Designing a minibinder against a DUF7793 domain protein

The surface covered by the binder on this target, a DUF7793 domain-containing protein from a Bacteroidota bacterium, had two parts. One was a helix with exposed leucine, alanine and phenylalanine side chains. The other was a more polar patch, mostly strands and loops, that mixed aromatic rings with hydrogen-bonding groups. All structures and effects described here were predicted, and none came from binding measurements.

Target sequence: MAIIITEIKLHHSTFILYSNTILEIYLNDNCFYTMTECVDIEIAIEKLRKQSELRVILIAGLYSDSDAEARQFAASDKIFKNIIAMAMVTRSLAQDLLGNFIIAFDKPSKPAKVFHSREKAMDWILKT

Starting binder, 79 residues: KSSSKEKEFKLSLAKLVLDALDYLADKLKKVSPSDRKSIRIDYYDKLDKEVKKAYIKFLKDNGDDDDDDDIDFDFSADD

Co-folded model of the target and the binder:
């Protein structure tokens, strides 16, 4: 049985850690993500995971965007070295296409996949 | 055949989307913070419509299927 253990709320993103080591990251709507936001997210993941590797579900914000450096960092080993897998839940066709492209070409070191619904993302992340 | 052609189409479309979003990011740096939200929404909505239109046209040209439920951006096909 999974229950919420910890919640961290930043001005751009909200983090919810569950007892089964699933971390949900909710990216705010209409936010633009740069390396500044990426560093905040990395620090939050490190704080929340302690000694564990986490399964991450990343929920995209509506109309959220990022610069090229932030996109590359999000797929990098700085993020992926301490997680088991990442599922990204998209809110638009552009996000869907971009997320799939980043995974295919930046090749994160752990499994990563794009979904249109949180439910399907949860089903996949638990099996991975 | 069709899976290779579809993968090549998705690649070209993804590069277009990346270029468009990079253009938007650079443009937004030059506008006041108060204007960025509306400009982002407008541009993103237009981009999403163009992506949908392009993909549906591709499906029609290559499969006689114009249903947007068939849109799939997964690059992991085994071709």
């Amino acid at each position: 049985m999974a229950i919420i253990i910890t919640e961290i709320k930043l001005h751009h993103s909200t983090f919810i850690l569950y007892s089964n080591t699933i971390l949900e990251i909710y990216l705010n709507d209409n936010c633009f993500y740069t390396m500044t936001e990426c560093v905040d997210i990395e620090i939050a993941i490190e704080k929340l995971r302690k000694q564990s590797e986490l399964r991450v579900i990343l929920i995209a914000g509506l109309y959220s965007d990022s610069d090229a450096e932030a996109r590359q960092f999000a797929a990098s080993d700085k993020i992926f070295k301490n997680i088991i897998a990442m599922a990204m839940v998209t809110r638009s066709l552009a996000q869907d296409l971009l997320g799939n492209f980043i995974i295919a070409f930046d090749k994160p070191s752990k499994p990563a996949k794009v979904f249109h619904s949180r439910e399907k993302a949860m089903d996949w992340i638990l099996k991975t | 055949k069709s899976s290779s052609k579809e993968k090549e189409f998705k690649l070209s479309l993804a590069k277009l989307v990346l270029d468009a979003l990079d253009y938007l990011a650079d443009k937004l740096k030059k506008v006041s913070p108060s204007d960025r939200k509306s400009i982002r929404i407008d541009y993103y909505d237009k981009l999403d419509k163009e992506v949908k239109k392009a993909y549906i046209k591709f499906l029609k040209d290559n499969g006689d299927d114009d249903d947007d439920d068939d849109i799939d951006f997964d690059f992991s096909a085994d071709d």

At the start, the binder's first helix laid Leu11, Leu13, Ala14 and Leu18 against the target's Leu97, Leu98, Phe101 and Phe105. Its second helix ran past target Asn30 and Tyr63 to Leu93, and a trailing loop placed binder Phe73 and Phe75 along the target helix. Each candidate was made from the running best and compared with it.

The first candidate, A25M with D48N, was predicted to diminish binding, and its placement on the target was uncertain. Binder Ala25 had touched target Phe32, while binder Asp48 had hydrogen-bonded to the backbone of target Leu93 and Ala94. A carboxylate suits the free amide groups at the start of a helix, so neutral asparagine may have served less well, although the bulkier methionine could also have been responsible.

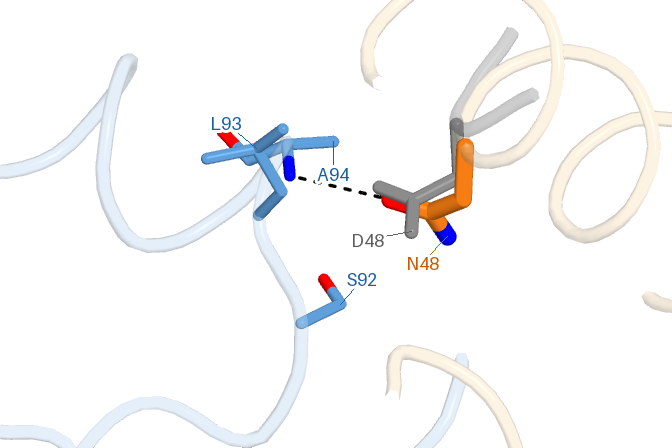
D48N beside target Ser92, Leu93 and Ala94, with the old side chain in gray, the new one in orange and target residues in blue. Throughout, dashed lines are the polar contacts of just the one model drawn; some don't hold up in repeat predictions, and the text doesn't count them.

Pairing L21G with R40N greatly diminished predicted binding and left no reliable model of the complex. Binder Leu21 had rested against target Asp65, and binder Arg40 had only grazed target Asn30, Phe32 and Tyr63. Glycine removes side-chain packing and tends to loosen a helix, which offered one possible explanation.

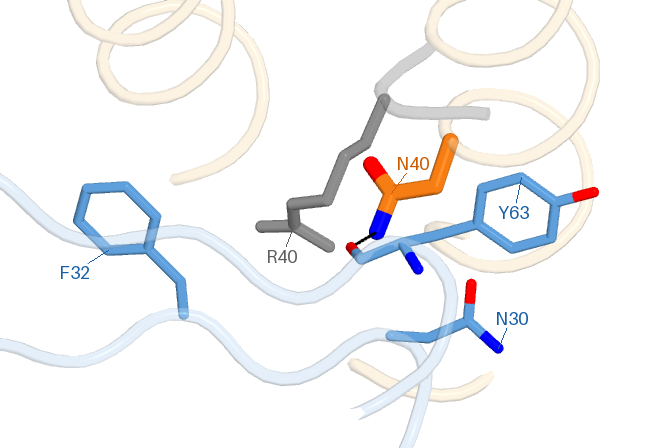
R40N with target Asn30, Phe32 and Tyr63.

A14Y and V17Y together were predicted to diminish binding sharply. Binder Ala14 had sat against target Leu97 and Phe101, with binder Val17 just reaching target Ala94 and Leu97. No dependable arrangement emerged, perhaps because tyrosine rings could not fit where the helices approached closely.

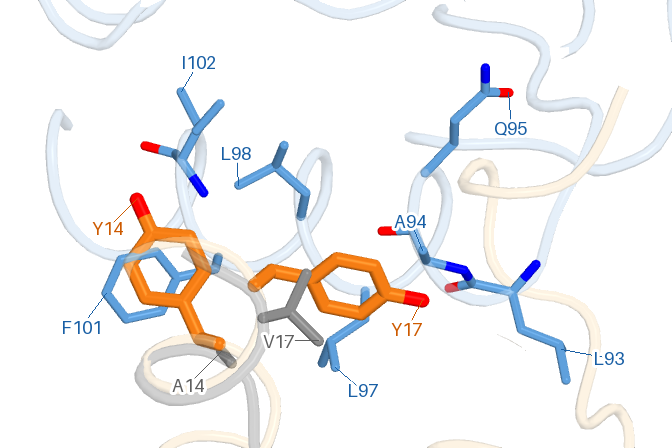
A14Y and V17Y overlaid on the earlier pose, near target Ala94, Leu97, Leu98 and Phe101.

The candidate carrying A25R and I41K was predicted to boost binding greatly, and it became the running best. Binder Arg25 kept alanine's contact with target Phe32 and added a salt bridge to Asp65 and a hydrogen bond to the Ser66 backbone. It also lay near the like-charged target Arg71, which lost its salt bridge to binder Asp22. Binder Lys41 leaned on target Tyr63, as isoleucine had. The new polar links plausibly helped, but neither mutation was tested alone.

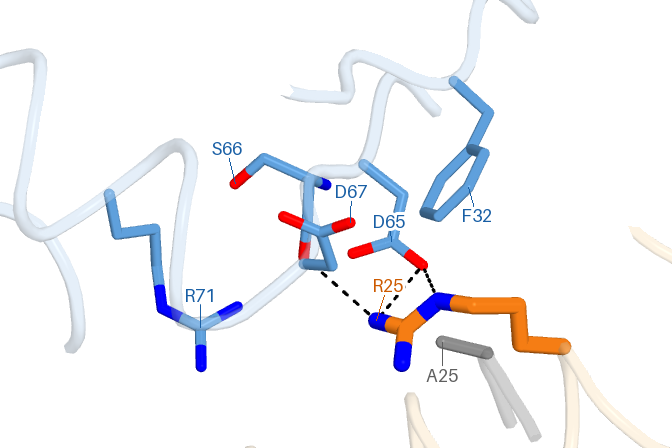
A25R among target Phe32, Asp65, Ser66 and Arg71.

With K7R and Y44R came a predicted boost in binding, and both were carried forward. Binder position 7 had no lasting contact before or after. Binder Tyr44 had lain against target Tyr63 and hydrogen-bonded to the Ser64 backbone; arginine did the same and also bonded to the Tyr63 backbone. Its flexible chain and guanidinium group suit exposed carbonyls, making it the likelier contributor, though an unproven one.

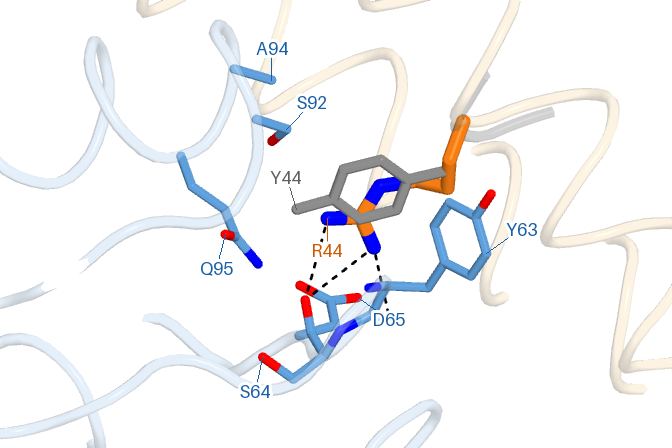
Y44R with target Tyr63, Ser64 and Asp65.

E6D with L11V left predicted binding essentially unchanged, so the pair was not kept. Binder position 6 stayed out of steady contact, and valine at 11 reached target Phe101 and Phe105 just as leucine had. A smaller hydrophobic side chain apparently sufficed.

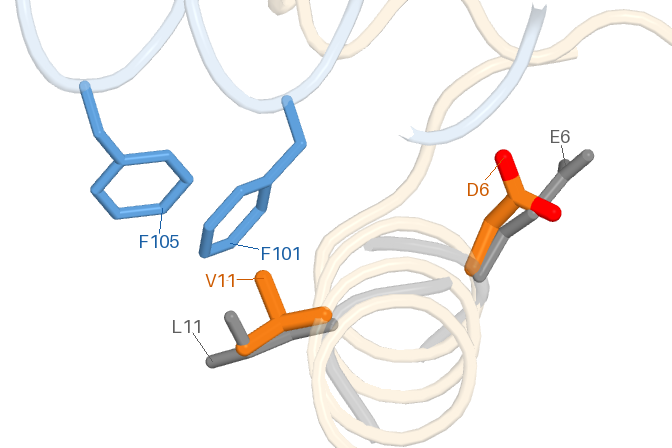
L11V and E6D, shown with target Phe101 and Phe105.

A candidate combining L18P, R40K, K41R and R44L was predicted to diminish binding severely and could not be placed with confidence. Binder Leu18 had touched target Leu98, and the other three residues had gathered around target Tyr63. Proline probably disrupted the first helix, and leucine at 44 could not supply arginine's hydrogen bonds.

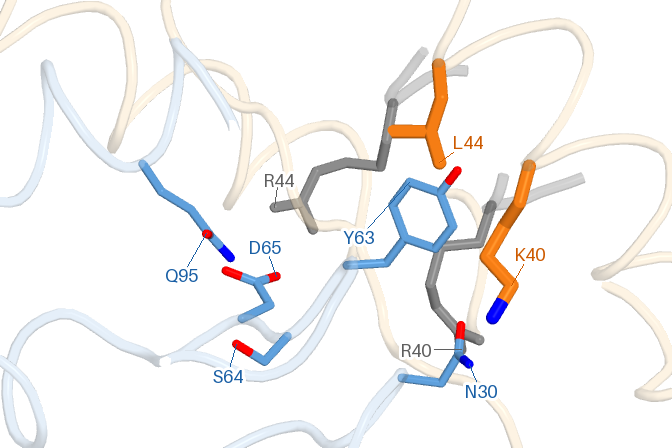
R44L and R40K overlaid on the earlier pose, near target Asn30, Tyr63 and Ser64.

L11V, V51I, D74T and F75I jointly boosted predicted binding, and all four entered the running best. Binder Val51 had scarcely reached target Leu93, whereas the larger isoleucine settled against Leu93 and Ala94. Binder Ile75 retained target Phe101 and Ala104 from phenylalanine's broader footprint, Val11 retained target Phe105, and position 74 still only brushed target Asn100. Fuller hydrophobic packing at 51 was a reasonable explanation, though it was not isolated.

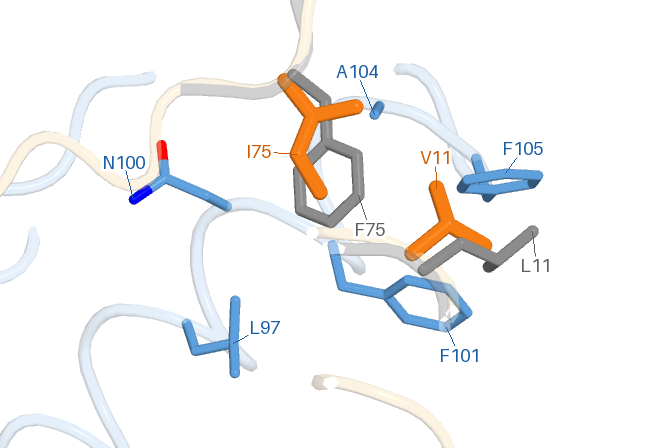
F75I and L11V with target Phe101, Ala104 and Phe105.

No appreciable change in binding was predicted for K49E with F73L. Binder position 49 made no steady contact with either charge. Binder Leu73 covered target Leu93, Asp96 and Leu97 as phenylalanine had, and its backbone gained a hydrogen bond to target Asn100 without evident benefit.

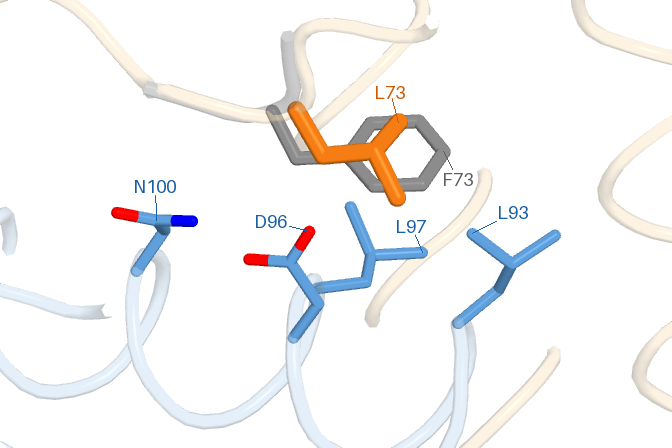
F73L against target Leu93, Asp96, Leu97 and Asn100.

Together, L21H, R40K, K52A and F73Y were predicted to diminish binding greatly. Binder Ala52 nearly lost lysine's contact with target Leu93, and binder Ile71 lost its own. Binder Lys40 bonded to the backbone of target Asn30 but no longer packed against that residue, while Tyr73 made the same contacts as leucine had in the previous candidate. Position 21 remained marginal to the interface. Uncovering Leu93 may have mattered, as may placing polar histidine at a leucine site.

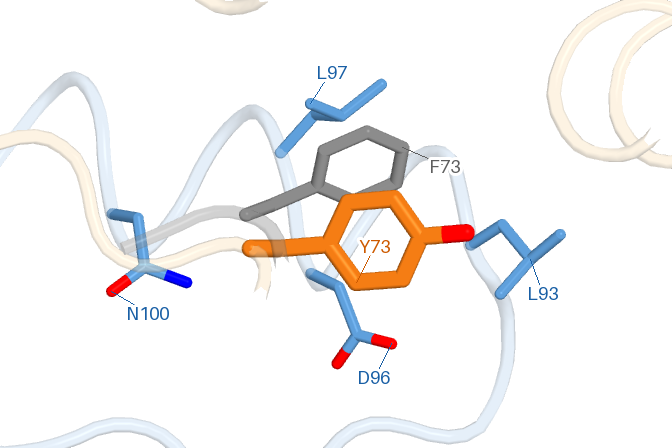
F73Y against target Leu93, Asp96, Leu97 and Asn100.

D45E with S76T sharply diminished predicted binding and yielded no trustworthy placement. Binder Asp45 had touched and hydrogen-bonded to target Tyr63, while binder Ser76 had no stable partner. These contacts did not explain so large an effect from such conservative mutations.

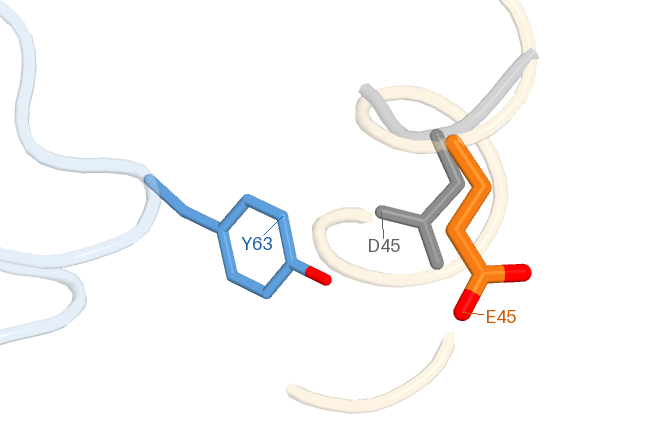
D45E overlaid on the earlier pose, beside target Tyr63.

For R25K, R40H, R44Y and D48L, the prediction was greatly diminished binding. The binder adopted a different pose in which none of the four new side chains held on to the target. Their predecessors had bonded to target Asn30, the stretch from Tyr63 to Ser66, and the Leu93 and Ala94 backbone, suggesting that this polar network helped set the binder's orientation.

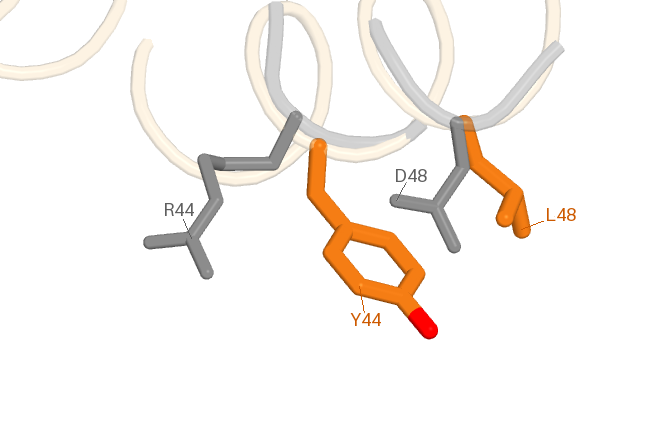
R44Y and D48L with the old binder overlaid on the new pose, where no target residue was near enough to draw.

A20E with D45E had little effect on predicted binding. Binder position 20 stayed off the interface, and Glu45 preserved aspartate's hydrogen bond and packing with target Tyr63. Glutamate could therefore be accommodated, so the earlier loss with D45E and S76T may have arisen from S76T or from that particular pairing.

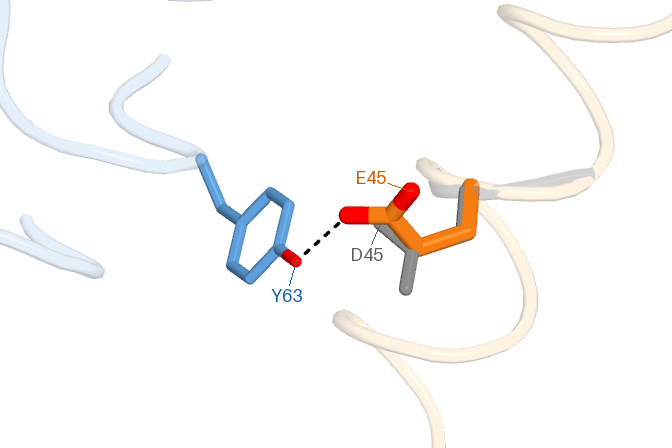
D45E beside target Tyr63.

Predicted binding held level when L18I accompanied F73L. Binder Ile18 kept target Leu98 and added Phe101, and Leu73 again preserved phenylalanine's contacts, while binder Lys52 slipped off target Leu93. The hydrophobic packing seemed to rearrange without net gain.

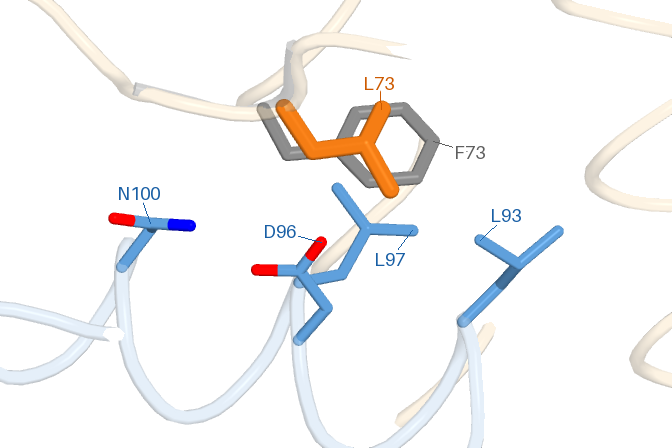
F73L with target Leu93, Asp96, Leu97 and Asn100.

The candidate with K1H and F73L was predicted to bind about as well as the running best. Neither lysine nor histidine engaged the target from the binder's first position, and Leu73 behaved as before. The repeated result suggested that position 73 did not require an aromatic ring.

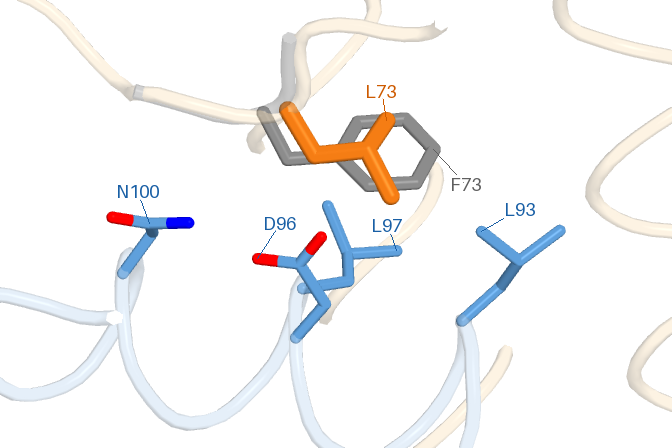
F73L near target Leu93, Asp96, Leu97 and Asn100.

R25N and R40Q made no clear difference to predicted binding. Binder Asn25 still touched target Phe32 but gave up the bonds to Asp65 and Ser66, along with the like-charge approach to Arg71. Binder Gln40 kept a hydrogen bond to target Asn30 and added one to the Tyr63 backbone. The salt bridge was thus dispensable here, perhaps because reduced repulsion or the new hydrogen bond compensated.

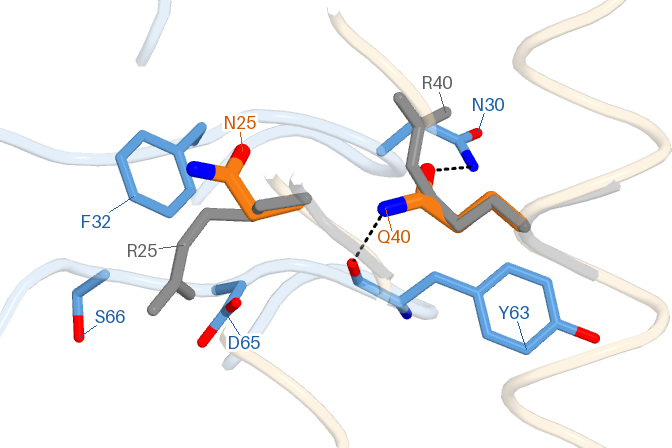
R25N and R40Q with target Asn30, Phe32, Tyr63, Asp65 and Ser66.

Introducing K10I, L13A, R44K and L47A was predicted to diminish binding severely, with no convincing complex. Binder Leu13 had packed against target Leu97, while Lys10 and Leu47 had skimmed target Leu97 and Ala94, respectively. The alanines may have removed support at the interface or within the binder, and lysine may not have reproduced the bonds from Arg44 to the target backbone.

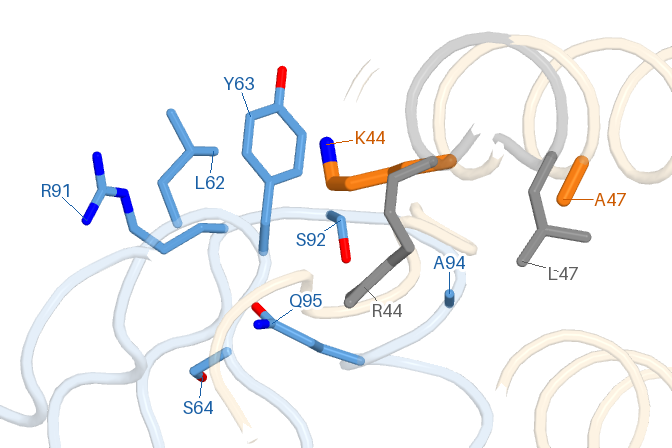
R44K and L47A overlaid on the earlier pose, near target Tyr63, Ser64 and Ala94.

V11E with L13E greatly diminished predicted binding. Binder position 11 moved from target Phe105 to Ala104, and position 13 almost lost target Leu97. The whole binder shifted, separating its Arg40 from target Asn30. The likely cause was the cost of pressing carboxylates against a hydrophobic surface.

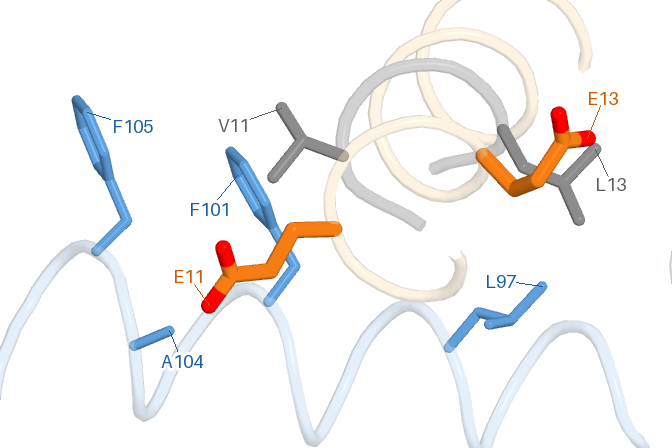
V11E and L13E with target Leu97, Phe101, Ala104 and Phe105.

The best design overall carried K7R, L11V, A25R, I41K, Y44R, V51I, D74T and F75I. It was predicted to bind far better than the starting design, with a confidently modelled interface.

Final binder: KSSSKEREFKVSLAKLVLDALDYLRDKLKKVSPSDRKSIRKDYRDKLDKEIKKAYIKFLKDNGDDDDDDDIDFTISADD

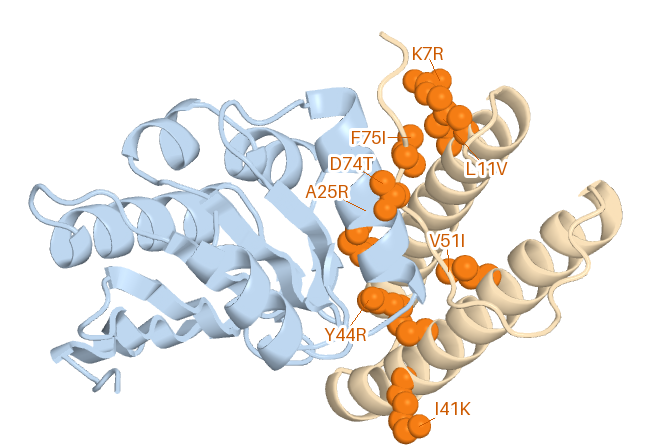
The final complex, with the target in pale blue, the binder in pale orange and side chains that differ from the start as orange spheres.

Along the target helix, the predictions favored a hydrophobic binder face of modest bulk. Val11, Leu13, Ala14, Val17 and Leu18 covered the target from Ala94 to Phe105. Binder Ile51, Ile71, Phe73 and Lys52 surrounded target Leu93, and binder Ile75 met target Phe101 and Ala104. Conservative hydrophobic exchanges were tolerated at positions 11, 18 and 73.

Elsewhere, the predictions favored side chains able to form hydrogen bonds: arginine at binder position 44 for the backbone of target Tyr63 and Ser64, an acid at 45 for Tyr63, and aspartate at 48 for the start of the target helix. Binder Lys41 added packing on Tyr63. Positions 25 and 40, facing target Phe32 and Asn30, served about equally as two arginines or as asparagine and glutamine.

The predictions argued against acids at binder positions 11 and 13, large rings at 14 and 17, glycine or proline within the first helix, trimming the side chains over target Leu93 and Leu97, and replacing several polar anchors at once. Each warning came from mutations made in combination, so it applied more firmly to the pattern than to any single residue.